The target was a DUF370 domain-containing protein from Eubacteriales, a family whose name marks it as a domain of unknown function; the chain used may be only one domain of a longer protein.

Target sequence: MYVHIGGEVTVPADTISVLIDLESVLPSQKSVTQFINSEDERNRLEYITEEIPRTVVIATDRTYMSPLSIGVLRKRIEKGLYIP

The site combined a helical face (Leu22, Lys30, Thr33, Gln34, Ile36, Asn37, Asp40, Glu41), strand residues Leu45, Tyr47 and Met65, and loop residues Pro27, Asn43 and Ile48 through Pro53. It therefore offered greasy patches, several acids and one lysine. The binder was an antibody Fv, with residues numbered sequentially along each chain. Structures and binding outcomes alike were computed estimates, and only experiments could confirm them.

Starting design, heavy chain then light chain: VH: QVQLLESGGKLVKPGGSLRLSCAASGFTFSDYLMIWIRQAPGKGLEWISYINADGSTTIYADSLMGRFTISRDNAKNSLYLQMNSLRTEDTAVYYCARSRERALSPELGIIKLDHWGQGTLVTVSS VL: DIVMTQSPLSLPVTPGEPASISCRSSQSLLDYLGLQKLEWYLQKPGQSPQLLIYLADYRASGVPDRFSGSGSGTDFTLKISRVEAEDAGVYYCMQTFQFPFTFGGGTKVEIK

In the starting model, heavy-chain CDR3 covered the Asp40 to Ile52 stretch, while light-chain CDR1, CDR2 and the neighboring Tyr54 lay mostly over the helical face.

The first variant carried the heavy-chain substitution L104K. Leu104, in CDR3, had rested against target Thr49 and Glu50. With the lysine in place, engagement with the target was predicted to be enhanced, so L104K was carried forward. Lys104 touched the same two residues, although heavy-chain Leu108 lost its contact with Glu50. A likely reason is that a positively charged chain suits polar Thr49 and acidic Glu50 better than a greasy one.

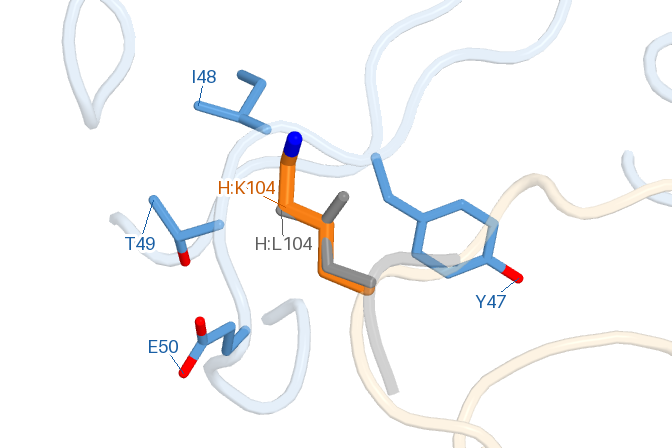
Close-up of heavy-chain L104K, with the old side chain gray, the new one orange and target residues Tyr47, Ile48, Thr49 and Glu50 blue. Throughout, dashed lines are the polar contacts of just the one model drawn; the discussion ignores those that don't recur across predictions.

Heavy-chain A103M came next. Ala103, beside Lys104 in CDR3, had lain against target Tyr47. The substitution appeared to impair predicted binding severely, and the running best stood. The model could not place Met103 dependably, so its contacts cannot be read. The methionine's extra bulk may have been hard to fit where alanine had sat.

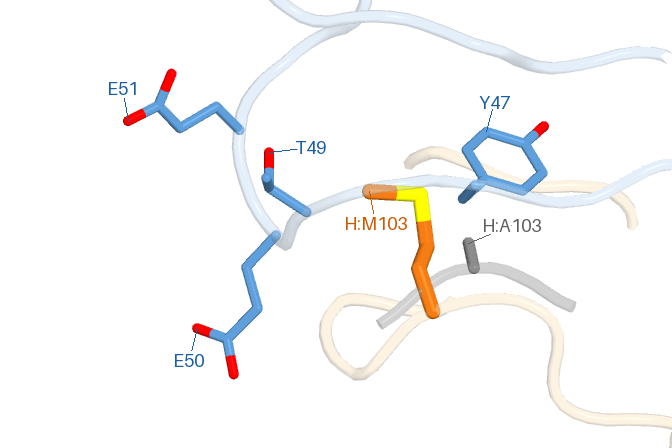
Close-up of heavy-chain A103M, with target residues Tyr47, Thr49, Glu50 and Glu51.

On the light chain, L35F changed a CDR1 residue whose leucine had touched target Thr33. The short version: likely better binding, by a plain margin, and L35F joined L104K in the running best. Phe35 kept Thr33 and added Ile36, while light-chain Leu30 gave up its contact with Pro27. The larger aromatic ring probably covered more of the greasy surface around Ile36.

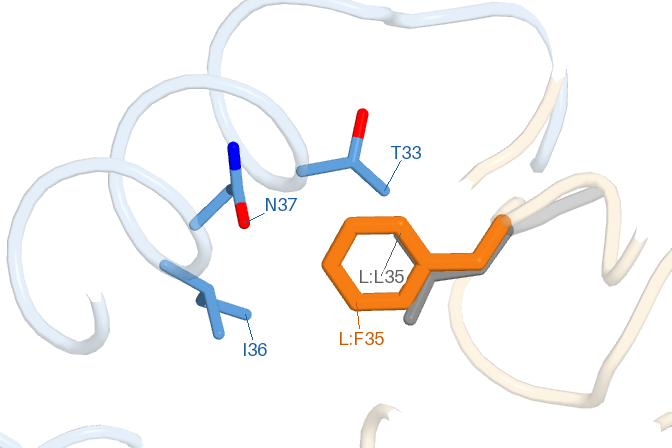
Close-up of light-chain L35F, with target residues Thr33, Ile36 and Asn37.

Heavy-chain R102F altered a heavily engaged CDR3 residue. Arg102 had formed a salt bridge with target Asp40, hydrogen bonds to the Asp40 backbone and to Asn43, and contacts with Asn43 and Tyr47. Verdict for this variant: strongly destabilizing for predicted binding, so it was set aside. Phe102 still lay against Asp40, Asn43, Leu45 and Tyr47, and heavy-chain Arg100 and Leu108 and light-chain Leu33 each gained a contact. Those gains did not make up the difference, plausibly because phenylalanine has no charge to pair with Asp40.

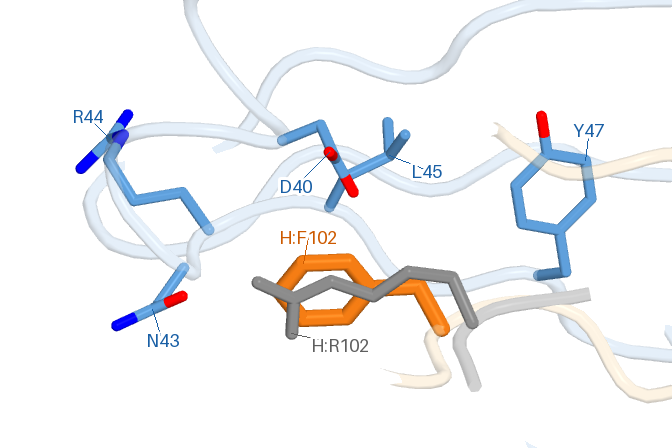
Close-up of heavy-chain R102F, with target residues Asp40, Asn43, Arg44, Leu45 and Tyr47.

Heavy-chain S105N sat further along CDR3, where Ser105 had made no lasting contact with the target. The S105N variant was likely to bind about as well as the running best, which was left unchanged. Asn105 only grazed target Glu50, which fits a position carrying little of the interface in this model.

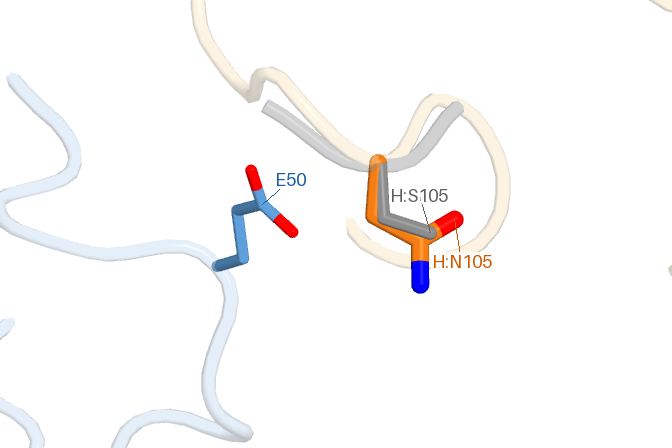
Close-up of heavy-chain S105N, with target residue Glu50.

Heavy-chain I110D replaced a CDR3 isoleucine that had been nestled against target Asn37 and Asp40. This variant was predicted to bind the target more loosely than the running best, and it was dropped. Asp110 came close to Asp40, placing two negative charges near each other, and their repulsion is a reasonable explanation. New contacts from heavy-chain Arg102, Lys104 and Leu108 did not compensate, and light-chain Leu55 lost Asn37.

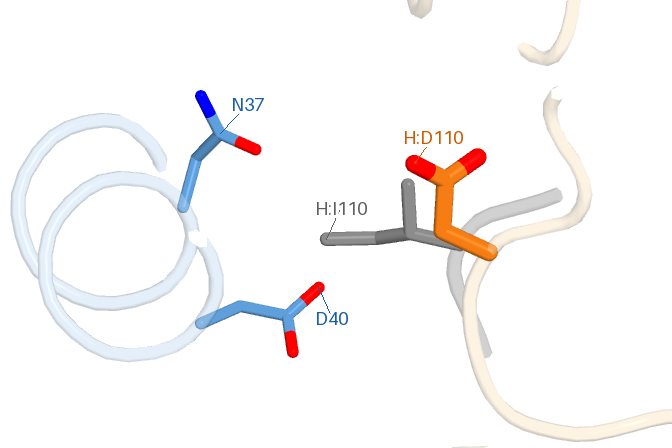
Close-up of heavy-chain I110D, with target residues Asn37 and Asp40.

One variant combined three substitutions: heavy-chain K104D and light-chain F35V and Y54H. Lys104 had touched target Thr49 and Glu50; Phe35 had touched Thr33 and Ile36; Tyr54, a framework residue beside CDR2, had hydrogen-bonded to Asn37 and Glu41 while lying against Asn37. With all three changes, engagement was likely to be badly impaired, and none was kept. None of the new side chains had a dependable placement. An acid near Glu50 and a smaller side chain at position 35 could each have hurt, but the variant cannot divide the blame.

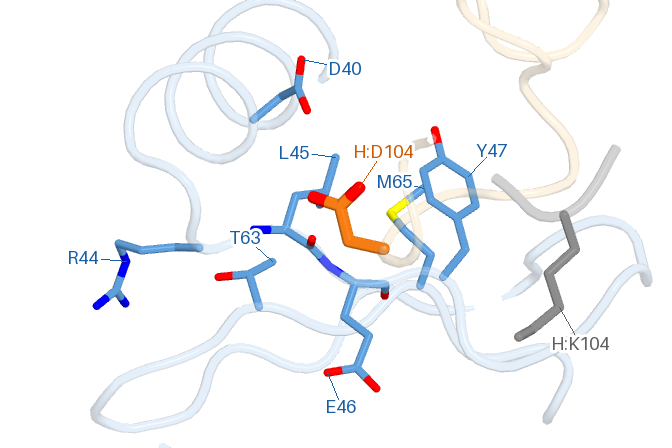
Close-up of heavy-chain K104D, laid onto the earlier design's pose, with target residues Asp40, Arg44, Leu45, Glu46, Tyr47, Thr63 and Met65.

Light-chain Y54P then changed Tyr54 alone, removing a side chain that had hydrogen-bonded to target Asn37 and Glu41. It appeared to have no real effect on predicted binding, and the running best kept its tyrosine. Pro54 made no lasting contact. Elsewhere, heavy-chain Lys112 picked up a hydrogen bond to Asn37 and a salt bridge with Asp40, and light-chain Tyr58 hydrogen-bonded to the Gln34 backbone, while heavy-chain Ile110 lost Asp40. The new polar contacts may have offset the loss of tyrosine.

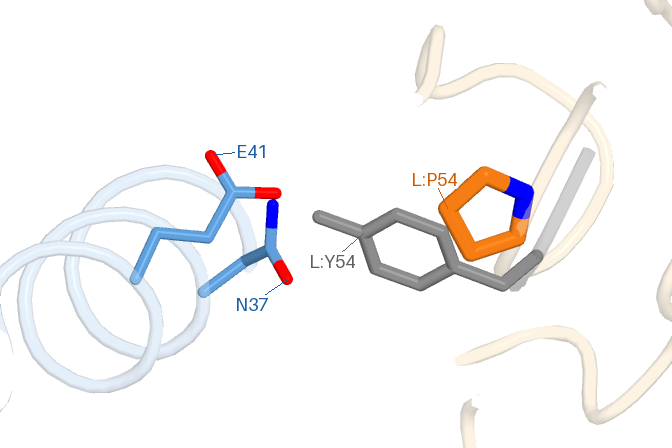
Close-up of light-chain Y54P, with target residues Asn37 and Glu41.

Heavy-chain R102N returned to the arginine that bridged to target Asp40 and hydrogen-bonded to Asn43. The short version: likely worse binding, and the arginine stayed. Asn102 did hydrogen-bond to Asp40, touched Asp40 and Tyr47, and shared a backbone-to-backbone hydrogen bond with Tyr47. Heavy-chain Arg100 even formed its own salt bridge with Asp40. The prediction still fell, perhaps because asparagine is shorter and uncharged, leaving one positive charge fewer beside the acid.

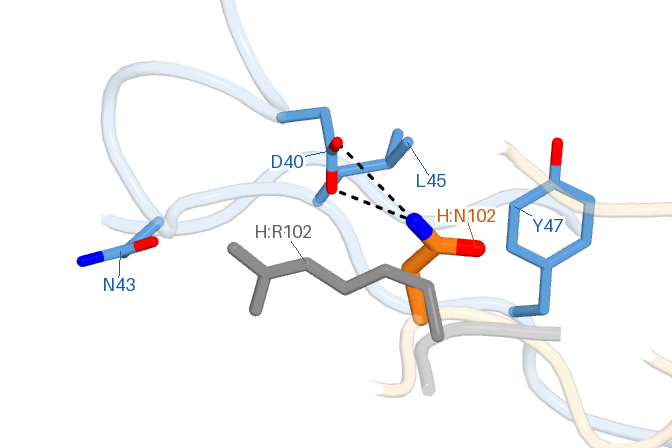
Close-up of heavy-chain R102N, with target residues Asp40, Asn43, Leu45 and Tyr47.

Heavy-chain K104H tested another side chain where Lys104 had met target Thr49 and Glu50. The verdict was neutral for predicted binding, and Lys104 was retained. His104 touched the same two residues. Histidine is also polar and can carry a positive charge, which may be why it served about equally well.

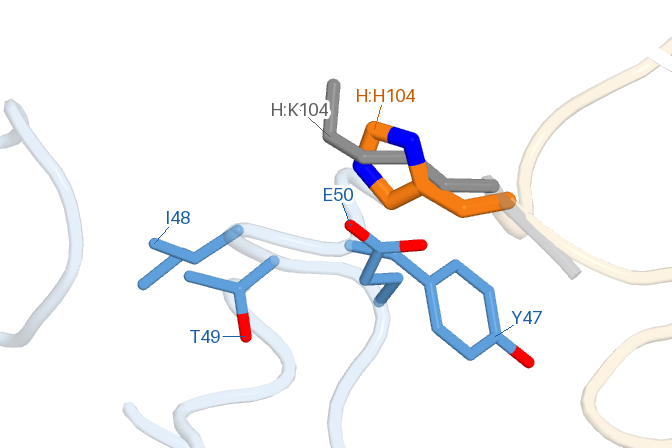
Close-up of heavy-chain K104H, with target residues Tyr47, Ile48, Thr49 and Glu50.

Light-chain D57Q altered a CDR2 residue. In the running best, Asp57 had only a glancing contact with target Lys30, though the starting model had shown a salt bridge there. The D57Q variant was likely to bind about as well as the running best, and it was not adopted. Gln57 brushed Gln34 instead; light-chain Leu33 gained Ile36 and Leu55 lost Asn37. With so light a contact to begin with, there was probably little to lose.

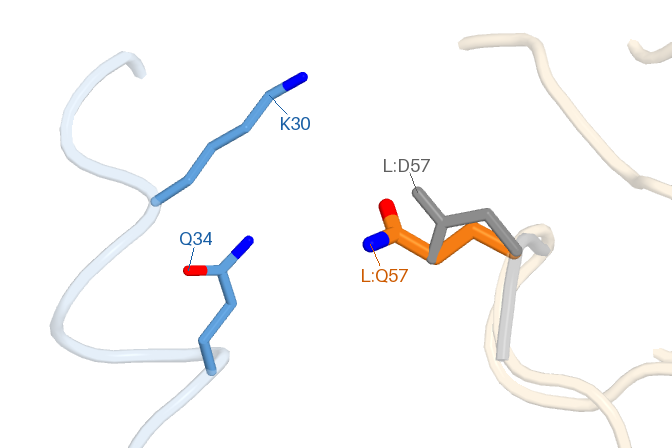
Close-up of light-chain D57Q, with target residues Lys30 and Gln34.

Another triple variant joined heavy-chain R100S and I110L with light-chain L33T. Arg100 had hydrogen-bonded to target Asn43, Ile110 had rested on Asn37 and Asp40, and Leu33, in CDR1, had lain against Leu22 and Met65. Together they were predicted to bind the target far more loosely, and all three were discarded. No new side chain could be placed with confidence. Losing the arginine's charge or leucine's greasy surface might have contributed, but the changes were never separated.

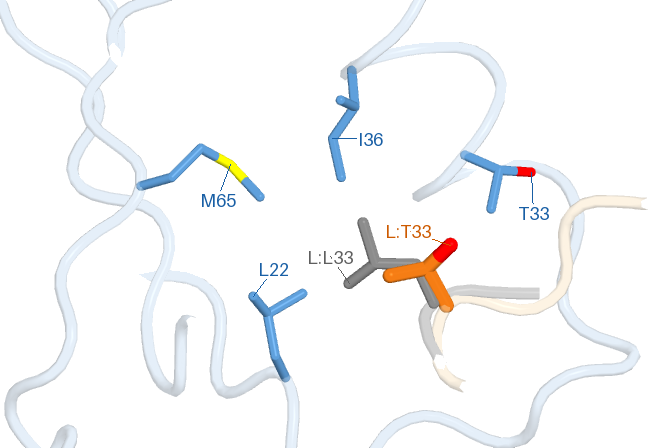
Close-up of light-chain L33T, laid onto the earlier design's pose, with target residues Leu22, Thr33, Ile36 and Met65.

Light-chain Y32R changed a CDR1 tyrosine that had leaned on target Ile52 and Pro53. Engagement was likely to be preserved, and the running best remained as it was. Arg32 held on to Ile52 but not Pro53. Around it, contacts were traded: heavy-chain Arg102 and Lys104 and light-chain Tyr58 gained some, while heavy-chain Leu108 lost its backbone hydrogen bond to Tyr47, Ile110 lost Asp40, and light-chain Leu33 lost Leu22. These mixed shifts do not single out a cause.

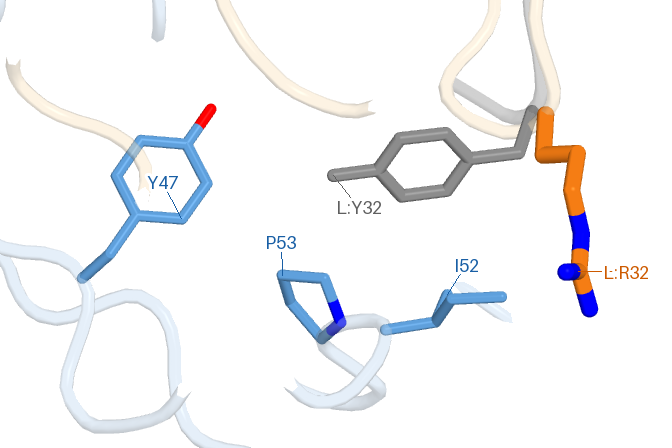
Close-up of light-chain Y32R, with target residues Tyr47, Ile52 and Pro53.

Heavy-chain A103E revisited the small residue that lay against target Tyr47. It appeared to impair predicted binding severely, so alanine was kept. Glu103 had only a fleeting contact with Tyr47, and a new contact between light-chain Tyr58 and Gln34 did not rescue the variant. As with methionine, a longer side chain seems to have been poorly accommodated here.

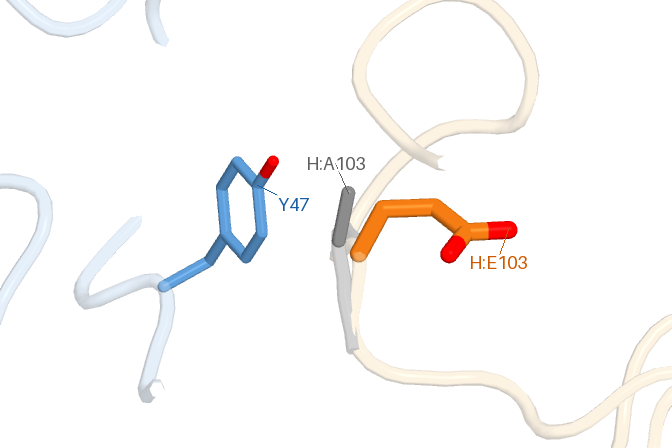
Close-up of heavy-chain A103E, with target residue Tyr47.

Light-chain F35Q replaced the aromatic ring that covered target Thr33 and Ile36. The short version: likely much worse binding, and Phe35 stayed. Gln35 still touched Thr33 but no longer Ile36. Contacts gained by heavy-chain Arg102, Lys104 and Leu108 did not offset this, and heavy-chain Ile110 and light-chain Leu55 lost theirs. A polar side chain is probably a poor partner for greasy Ile36.

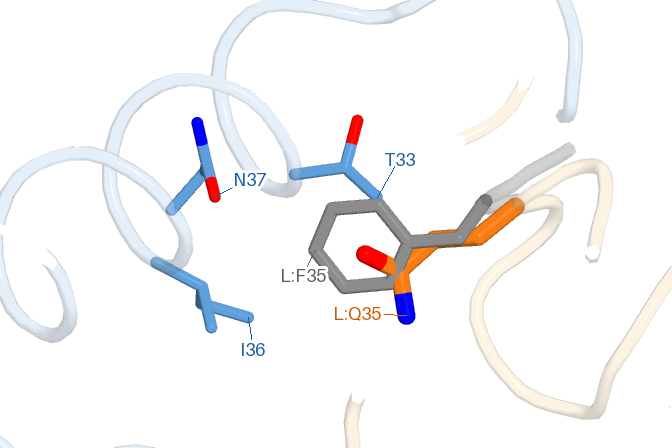
Close-up of light-chain F35Q, with target residues Thr33, Ile36 and Asn37.

A further variant combined heavy-chain E107P and L108M with light-chain Y32P. Glu107 had made no lasting target contact, Leu108 had touched Ile52 and made a backbone hydrogen bond to Tyr47, and Tyr32 had rested on Ile52 and Pro53. The verdict was stabilizing for predicted binding, by a plain margin, and all three were carried forward. Met108 reached Tyr47, Ile52 and Pro53, Pro32 kept Ile52, and Pro107 still touched nothing steadily. Heavy-chain Lys104 and Ser105 and light-chain Leu30 gained contacts, while light-chain Leu33 and Leu55 each lost one. Methionine's long, flexible, greasy chain may have helped, but the gain belongs to the set.

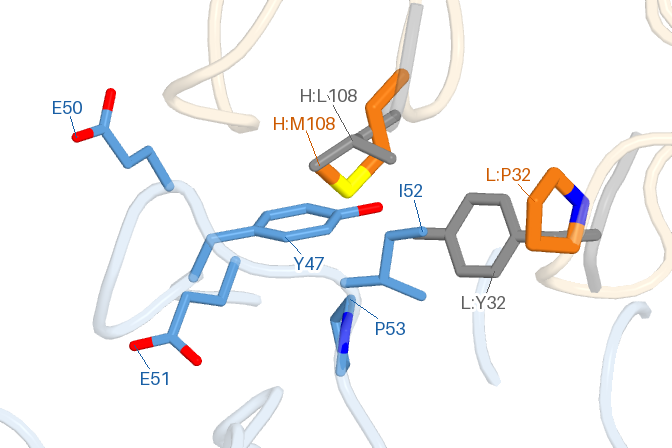
Close-up of heavy-chain L108M and light-chain Y32P, with target residues Tyr47, Glu50, Glu51, Ile52 and Pro53.

That variant was the overall best, predicted to bind far better than the starting design. It carried L104K, E107P and L108M on the heavy chain and Y32P and L35F on the light chain.

Best design, heavy chain then light chain: VH: QVQLLESGGKLVKPGGSLRLSCAASGFTFSDYLMIWIRQAPGKGLEWISYINADGSTTIYADSLMGRFTISRDNAKNSLYLQMNSLRTEDTAVYYCARSRERAKSPPMGIIKLDHWGQGTLVTVSS VL: DIVMTQSPLSLPVTPGEPASISCRSSQSLLDPLGFQKLEWYLQKPGQSPQLLIYLADYRASGVPDRFSGSGSGTDFTLKISRVEAEDAGVYYCMQTFQFPFTFGGGTKVEIK

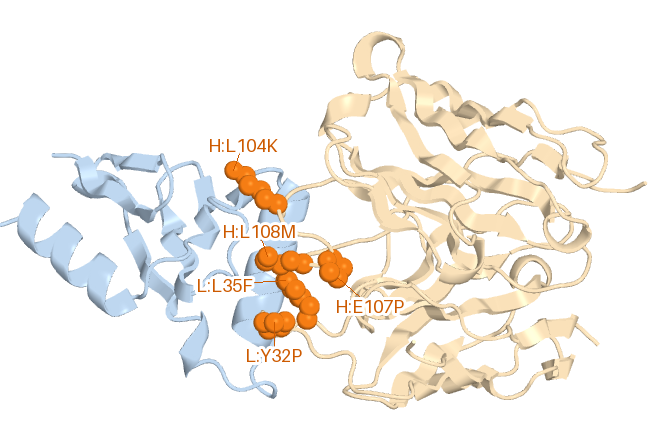
The whole final complex, with the target pale blue, the binder pale orange and the side chains that differ from the start shown as orange spheres.

For this target, the predictions favor a heavy-chain CDR3 that matches charge with charge. Position 102 wants arginine beside target Asp40; neither an aromatic ring nor a shorter polar side chain replaced it. Position 104 suits lysine or histidine near Thr49 and Glu50, with leucine predicted weaker and aspartate doubtful, having been tried only in company. Position 103 should stay small against Tyr47, since methionine and glutamate both fared far worse. Position 110 favors greasy isoleucine over an acid near Asp40; leucine there was never judged alone.

On the light chain, position 35 calls for a broad aromatic side chain over Thr33 and Ile36: phenylalanine was predicted better than leucine and far better than glutamine. Light-chain positions 32, 54 and 57 looked more forgiving, as did heavy-chain position 105, because single substitutions there changed little. Methionine at heavy-chain 108 and the prolines at heavy-chain 107 and light-chain 32 are promising only as a group. Above all, the predictions advise against placing acids near the target's own acids, bulk at heavy-chain 103, or polar groups over Ile36.